Biochemist: What surface of the target does this antibody Fv cover?

Structural biologist: A mostly helical patch, rich in charged side chains, on a xylose isomerase-like TIM barrel domain protein from Gammaproteobacteria. The structures and binding effects we discuss may be plausible, but all are computed, not measured.

Biochemist: Here are the sequences, with numbering running sequentially along each chain.

Target: MPEPHRRLDQSRPGRYPRRGRGDREYGGPGHQPGWRFEHLAEIIEQVDDKSRVGVCIDTCHAFAAGYDLRTPEACTATLDEFGKVVGFDYLRGMHLNDAKSEFASRVDRHHSLGRGNIGLDAFTTIMRDPRIDEIPLVLETIEPEIWAEEIAWLRAQAANE

Starting design: VH: QVQLQESGPGLVKPSETLSLTCTVSGYSIGGGYFWGWIRQPPGKGLEWIGSIFLRGRTYYNPSLKTRVTISVDTSKNQFSLKLSSVTAADTAVYYCARDGYPSRRGGRPVIDAFDIWGQGTMVTVSS VL: QSALTQPPSASGSPGQSVTISCTGTSSNIGIRNLVSWYQQHPGKAPKLMIYEVSYRPSGVPDRFSGSKSGNTASLTVSGLQAEDEADYYCSSLGLAAREVFGGGTKLTVL

Predicted starting complex, target first:
Amino acid sequence: MPEPHRRLDQSRPGRYPRRGRGDREYGGPGHQPGWRFEHLAEIIEQVDDKSRVGVCIDTCHAFAAGYDLRTPEACTATLDEFGKVVGFDYLRGMHLNDAKSEFASRVDRHHSLGRGNIGLDAFTTIMRDPRIDEIPLVLETIEPEIWAEEIAWLRAQAANE
Amino acid sequence: QVQLQESGPGLVKPSETLSLTCTVSGYSIGGGYFWGWIRQPPGKGLEWIGSIFLRGRTYYNPSLKTRVTISVDTSKNQFSLKLSSVTAADTAVYYCARDGYPSRRGGRPVIDAFDIWGQGTMVTVSS
Amino acid sequence: QSALTQPPSASGSPGQSVTISCTGTSSNIGIRNLVSWYQQHPGKAPKLMIYEVSYRPSGVPDRFSGSKSGNTASLTVSGLQAEDEADYYCSSLGLAAREVFGGGTKLTVL
Repeated sequence: MPEPHRRLDQSRPGRYPRRGRGDREYGGPGHQPGWRFEHLAEIIEQVDDKSRVGVCIDTCHAFAAGYDLRTPEACTATLDEFGKVVGFDYLRGMHLNDAKSEFASRVDRHHSLGRGNIGLDAFTTIMRDPRIDEIPLVLETIEPEIWAEEIAWLRAQAANE
Repeated sequence: QVQLQESGPGLVKPSETLSLTCTVSGYSIGGGYFWGWIRQPPGKGLEWIGSIFLRGRTYYNPSLKTRVTISVDTSKNQFSLKLSSVTAADTAVYYCARDGYPSRRGGRPVIDAFDIWGQGTMVTVSS
Repeated sequence: QSALTQPPSASGSPGQSVTISCTGTSSNIGIRNLVSWYQQHPGKAPKLMIYEVSYRPSGVPDRFSGSKSGNTASLTVSGLQAEDEADYYCSSLGLAAREVFGGGTKLTVL
């Protein structure tokens, strides 16, 4: 089987690699923690040239919105639902954050990987899912002194170690 | 073998609620997949009504959304359709069917289509 | 109104090939590659013939094939046989998990 390659952005929180000119990227609604994947799909439907639009999914935002990630099975089901409702062809990036907040709390509070309520299994599952090959993955975790360790750990998960 | 079987009343009065159940055998509905309802008025084409996913999230045809409820009973391995305020236009054969999702490459294949259908049940709306 | 357009009828003689078209939009057929084809004989449930544009489920003969170009998907039935006389529906997965069927094509074997 071909080995997947993951693109990890070593940027600090809030920095995101730019795609080609003219592309637009959408995340979930900022102050609407009760958003659903169909809301992203509705935005995409309103765009005339769909080749110029994409979405970015933040794991902490999704968790707060009621998309469970706490087990490999739950994380896979969330990705399966995203693929059905929106589609990975529109996925342009993911923000990998653990959460201080509780599942479905509608409160967006980031935490470092493995130190929040989501847990490490989600990030291992994401790093090994071939449907998100070739997209940028960016940390926005809250402890800059350990970002290099978090990135190294994520790369090790992608190598199926 | 996975099998789906529709059950419910074949005759429903106008303005009342059509209620159907799909019993799934040979596969646990809690194990994944989308579970859908499709209808076909006599002599006409297929119309998707809606589908339900594992965690109770539902997706409905916008033309029917205000009248449709789909639910799951995992203990009975069943999913159900309720269509409220029916008229003669709701007379149709109603099918339940299993639907997949875009699968992970290199994992077990999942067919992203309605790959297993029930036999269908005729529901007539008449006074 | 259907968002997927099929011709209402098609016909061919035994042994010939017939192609049925299904035209949609960039957001359902053009980009997503999630087009299916169903065969329905009178009084029977639909049967899946093609999924994801061109794949056959187990048990479907290889004389049934699918393709797409731009926003149009096609079902080709080669080596036409009497039992191929049926209604054929295309379907696509749209945004927000919306399943859409074409209006159907009645295939007649002459």

Each trial is compared with the baseline, the best design so far. What does VL G94T do?

Structural biologist: G94, in CDR-L3, only grazes target K84. The edit is computed to be favorable and joins the baseline. Threonine also just grazes K84, so contacts don't explain the gain. It may stiffen the loop.

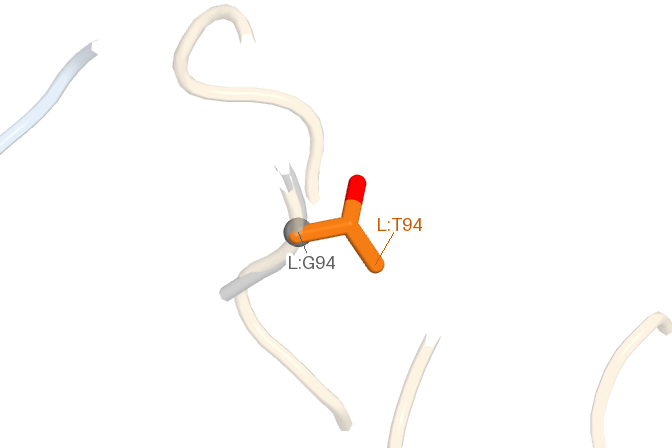
VL G94T, with no target residue near enough to draw; close-ups show old side chains in gray, new ones in orange and target residues in blue. Each close-up shows one of several predicted models, with close polar atoms joined by dashes; only those that persist from model to model count as bonds in the text.

Biochemist: And VL A96V, in the same loop?

Structural biologist: A96 makes a backbone-to-backbone hydrogen bond with target V85. Predicted binding is greatly reduced. Valine sits against target A41 and E42 instead, and the binder shifts. A branched side chain probably doesn't fit where the backbones meet.

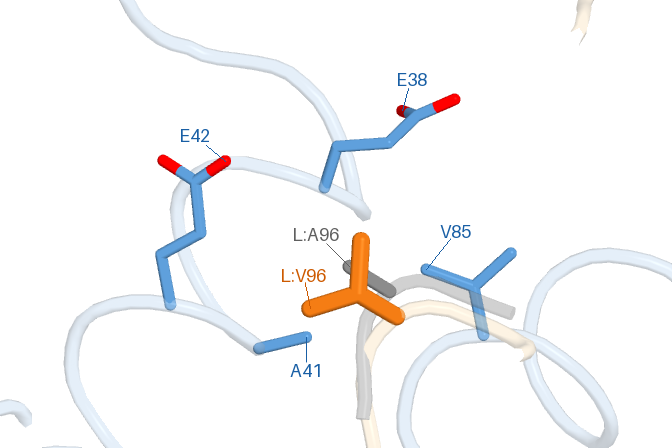
VL A96V with target E38, A41, E42 and V85.

Biochemist: What about VH Y59I, in CDR-H2?

Structural biologist: Y59 hydrogen-bonds to target E81 and lies against E81 and V85. The predicted effect is negative. Isoleucine makes no lasting contact, the binder moves, and VH R57 loses its salt bridge to E81. Tyrosine's reach and hydroxyl seem to hold this region in place.

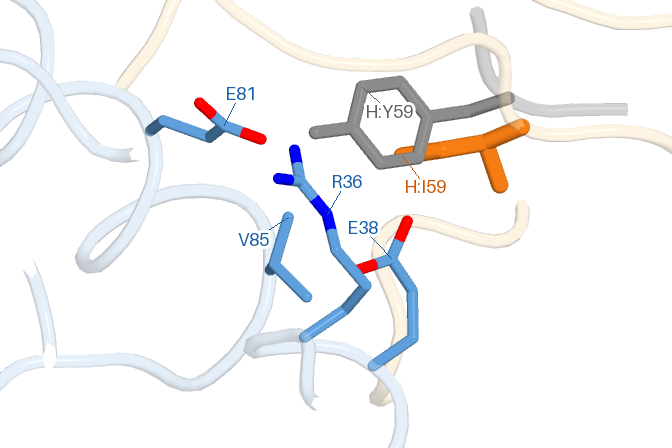
VH Y59I with target R36, E38, E81 and V85.

Biochemist: How does VH P102I/VL I31A fare?

Structural biologist: P102, in CDR-H3, rests on target G83 and K84. I31, in CDR-L1, touches target K50 and hydrogen-bonds through its backbone to Y90. Predicted binding is improved, and both edits enter the baseline. A31 keeps those contacts, while I102 has no stable contact and VH R104 leaves target R131. Separating those positive charges might help, but neither edit can be credited alone.

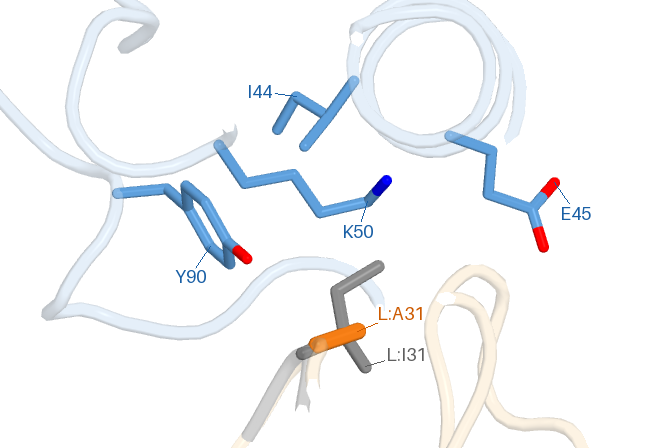
VL I31A with target I44, E45, K50 and Y90.

Biochemist: What happens with VL L95G?

Structural biologist: L95 nestles among target A41, I44, E45, V86 and Y90. The edit is computed to be unfavorable. Glycine hardly reaches this largely hydrophobic patch, and VL A96 loses its backbone bond to V85. New hydrogen bonds from VL S27 and T94 to target E45 apparently cannot replace the buried leucine.

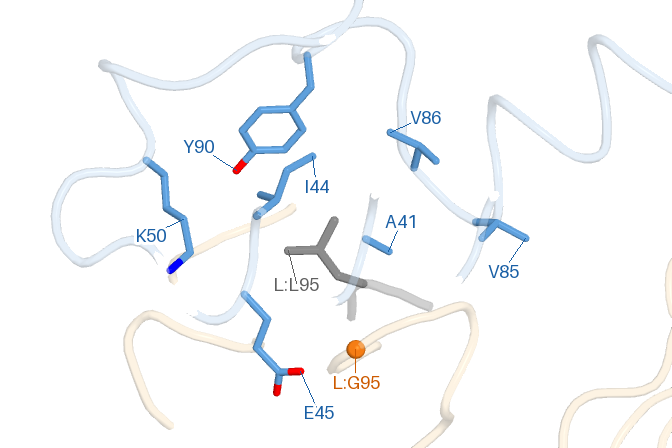
VL L95G with target A41, I44, E45, K50, V85, V86 and Y90.

Biochemist: And adding a hydroxyl with VH F34Y?

Structural biologist: In the baseline, F34 of CDR-H1 lies against target E81 and K84. Here the predicted effect is negative. Tyrosine keeps only K84, VH F53 also leaves E81, and VH R57 loses its hydrogen bond to the backbone of target G66. The hydroxyl may crowd a snug site and displace CDR-H2.

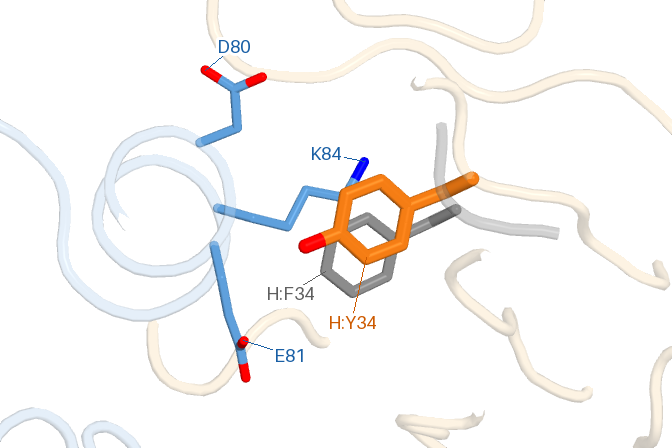
VH F34Y with target D80, E81 and K84.

Biochemist: What does the isomer swap VL L93I do?

Structural biologist: L93, in CDR-L3, leans on target K84. Predicted binding is reduced. Isoleucine touches the same lysine, so the contacts offer no explanation. Branching nearer the backbone may suit the loop less well.

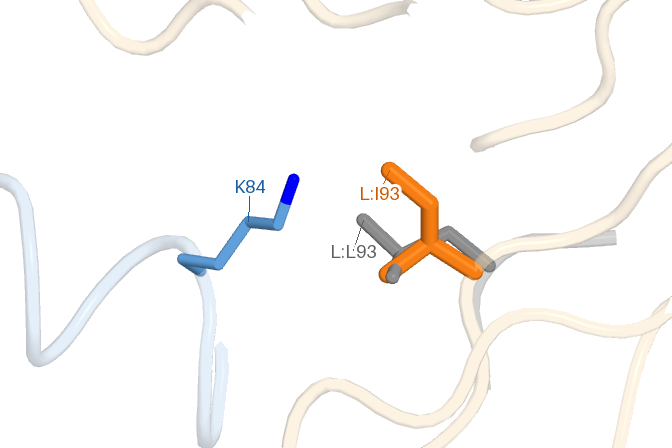
VL L93I with target K84.

Biochemist: How about VH R108K, in CDR-H3?

Structural biologist: R108 forms a salt bridge with target D80 in the baseline. Predicted binding is essentially unchanged, and the baseline keeps arginine. Lysine finds no steady partner, which suggests that the bridge contributes little.

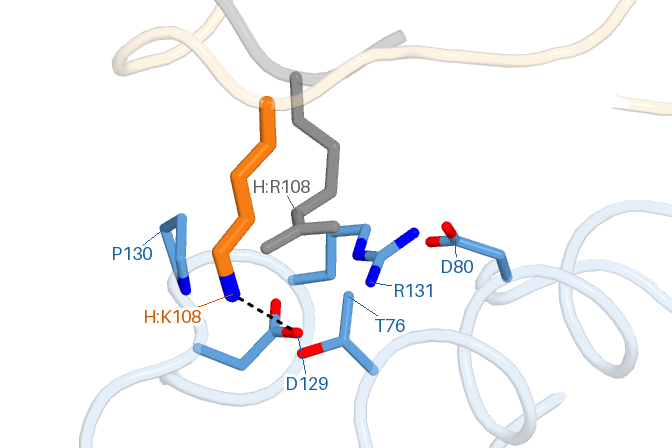
VH R108K with target T76, D80, D129, P130 and R131.

Biochemist: What comes of VL A97R?

Structural biologist: A97, in CDR-L3, is tucked against target K84 and V85. This one is computed to be unfavorable. Arginine keeps both contacts but brings a positive charge close to K84, so repulsion is the likely cost.

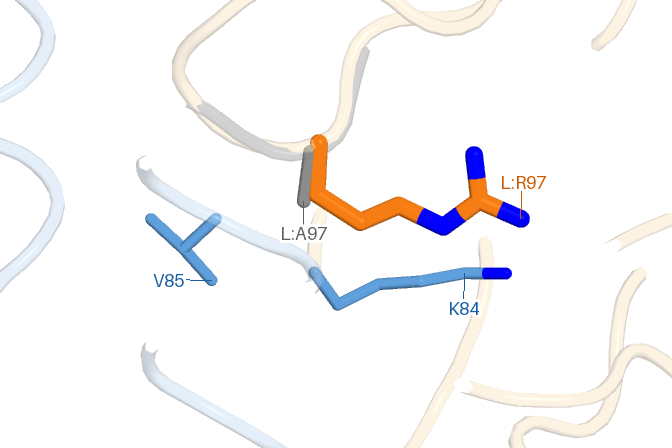
VL A97R with target K84 and V85.

Biochemist: And VH D99E?

Structural biologist: D99, in CDR-H3, makes a salt bridge with target K84. The predicted effect of lengthening it is negative. Glutamate keeps the bridge and also presses against the lysine, so no lost contact accounts for this. The extra methylene may crowd the site or cost more to hold still.

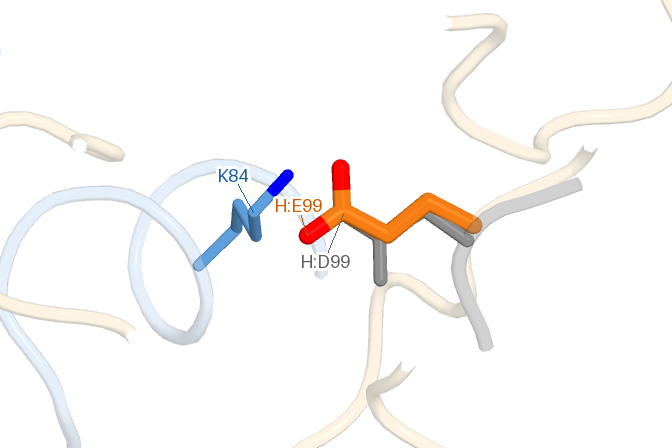
VH D99E with target K84.

Biochemist: What about the pair VH F34L/VL R98K?

Structural biologist: F34 contacts target E81 and K84, while R98, in CDR-L3, forms a salt bridge with target E45. Together the edits are computed to be strongly unfavorable. Leucine retains only K84, lysine merely brushes E45, and VH R57 lets go of target G66 and Y67. Losing the ring or the bridge could be responsible, and the pair can't tell us which matters more.

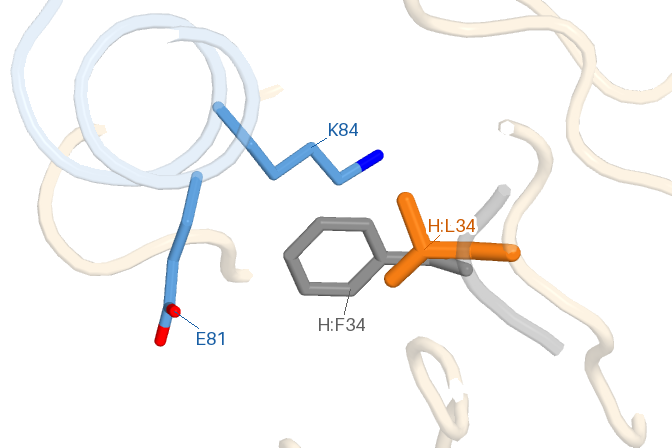
VH F34L with target E81 and K84.

Biochemist: How does VH L54Y/Y59H turn out?

Structural biologist: Both are in CDR-H2. L54 skims target A77, and Y59 bonds to E81 and touches V85. Predicted binding is sharply reduced. Y54 has no lasting contact, H59 only brushes target E38 and V85, and the binder shifts. Losing the E81 hydrogen bond would fit what happens with Y59I, though L54Y may share the blame.

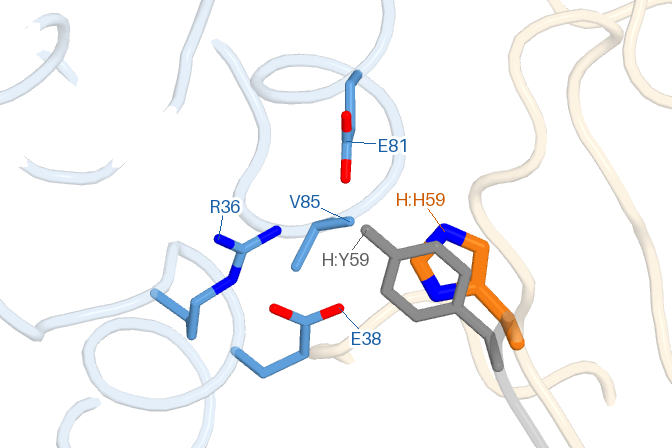
VH Y59H with target R36, E38, E81 and V85.

Biochemist: And VH F34S/VL R98H?

Structural biologist: Again the old residues are the ring against target E81 and K84 and the arginine paired with E45. The predicted effect is strongly negative. Serine scarcely reaches K84, histidine has no stable contact, and the binder moves, with VH R57 and Y59 now bonding to target E38. Both replacements are probably too short for the original contacts, but their effects can't be separated.

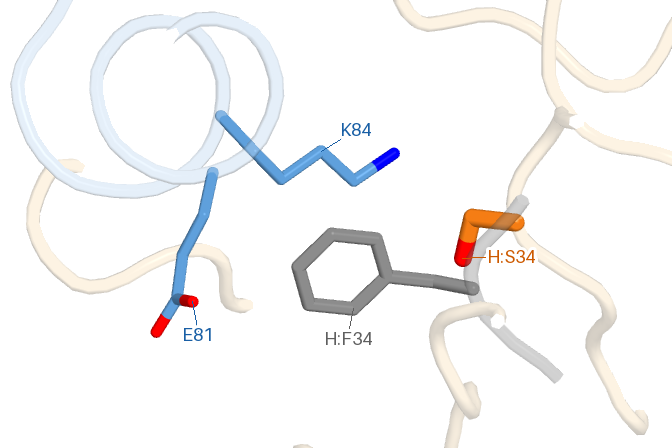
VH F34S with target E81 and K84.

Biochemist: What does VL L95D/A96K give?

Structural biologist: L95 fills the patch around target I44, V86 and Y90, and A96 bonds to the backbone of V85. Predicted binding is much reduced. The binder can't be placed reliably, so the new contacts are unknown. Plausibly, aspartate suits neither the hydrophobic patch nor nearby target E45, and lysine is too large for alanine's place.

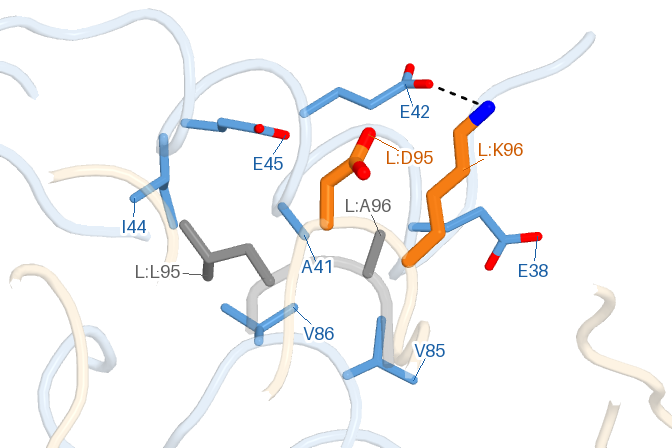
VL L95D/A96K with target E38, A41, E42, I44, E45, V85 and V86.

Biochemist: Which design is best overall?

Structural biologist: The one carrying VH P102I and VL I31A/G94T. Its predicted binding is greatly improved over the start, and its interface is modelled with confidence.

Final design: VH: QVQLQESGPGLVKPSETLSLTCTVSGYSIGGGYFWGWIRQPPGKGLEWIGSIFLRGRTYYNPSLKTRVTISVDTSKNQFSLKLSSVTAADTAVYYCARDGYISRRGGRPVIDAFDIWGQGTMVTVSS VL: QSALTQPPSASGSPGQSVTISCTGTSSNIGARNLVSWYQQHPGKAPKLMIYEVSYRPSGVPDRFSGSKSGNTASLTVSGLQAEDEADYYCSSLTLAAREVFGGGTKLTVL

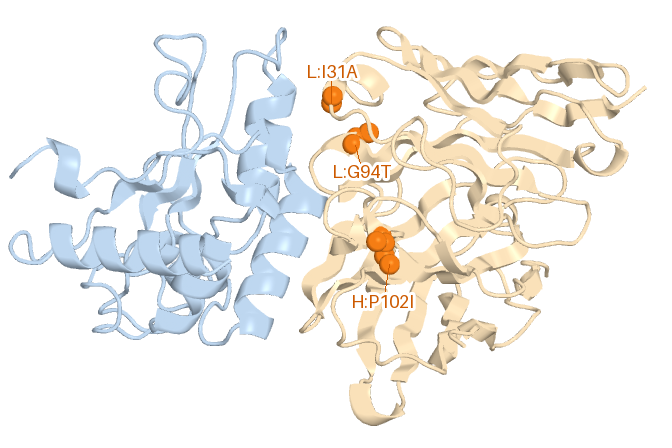
The final complex, with the target pale blue, the binder pale orange and side chains that differ from the start as orange spheres.

Biochemist: So what does this target want from a binder?

Structural biologist: The predictions favor a close fit around target K84, with a short acid at VH 99, phenylalanine at VH 34, leucine at VL 93 and a small, neutral residue at VL 97. Target E81 is best served by tyrosine at VH 59, with VH R57 alongside.

On the neighboring patch, they favor leucine at VL 95 and alanine at VL 96, whose backbone meets target V85. Arginine at VL 98 pairs with target E45, though its value is never tested alone. Threonine is preferred to glycine at VL 94, and VH I102 and VL A31 are supported only as a pair, while VH 108 tolerates lysine.

The predictions argue against extra positive charge beside K84, bulk at VL 96, and emptying or charging the site that VL L95 fills. Around K84, even an added hydroxyl, an extra methylene or a moved branch is computed to weaken binding.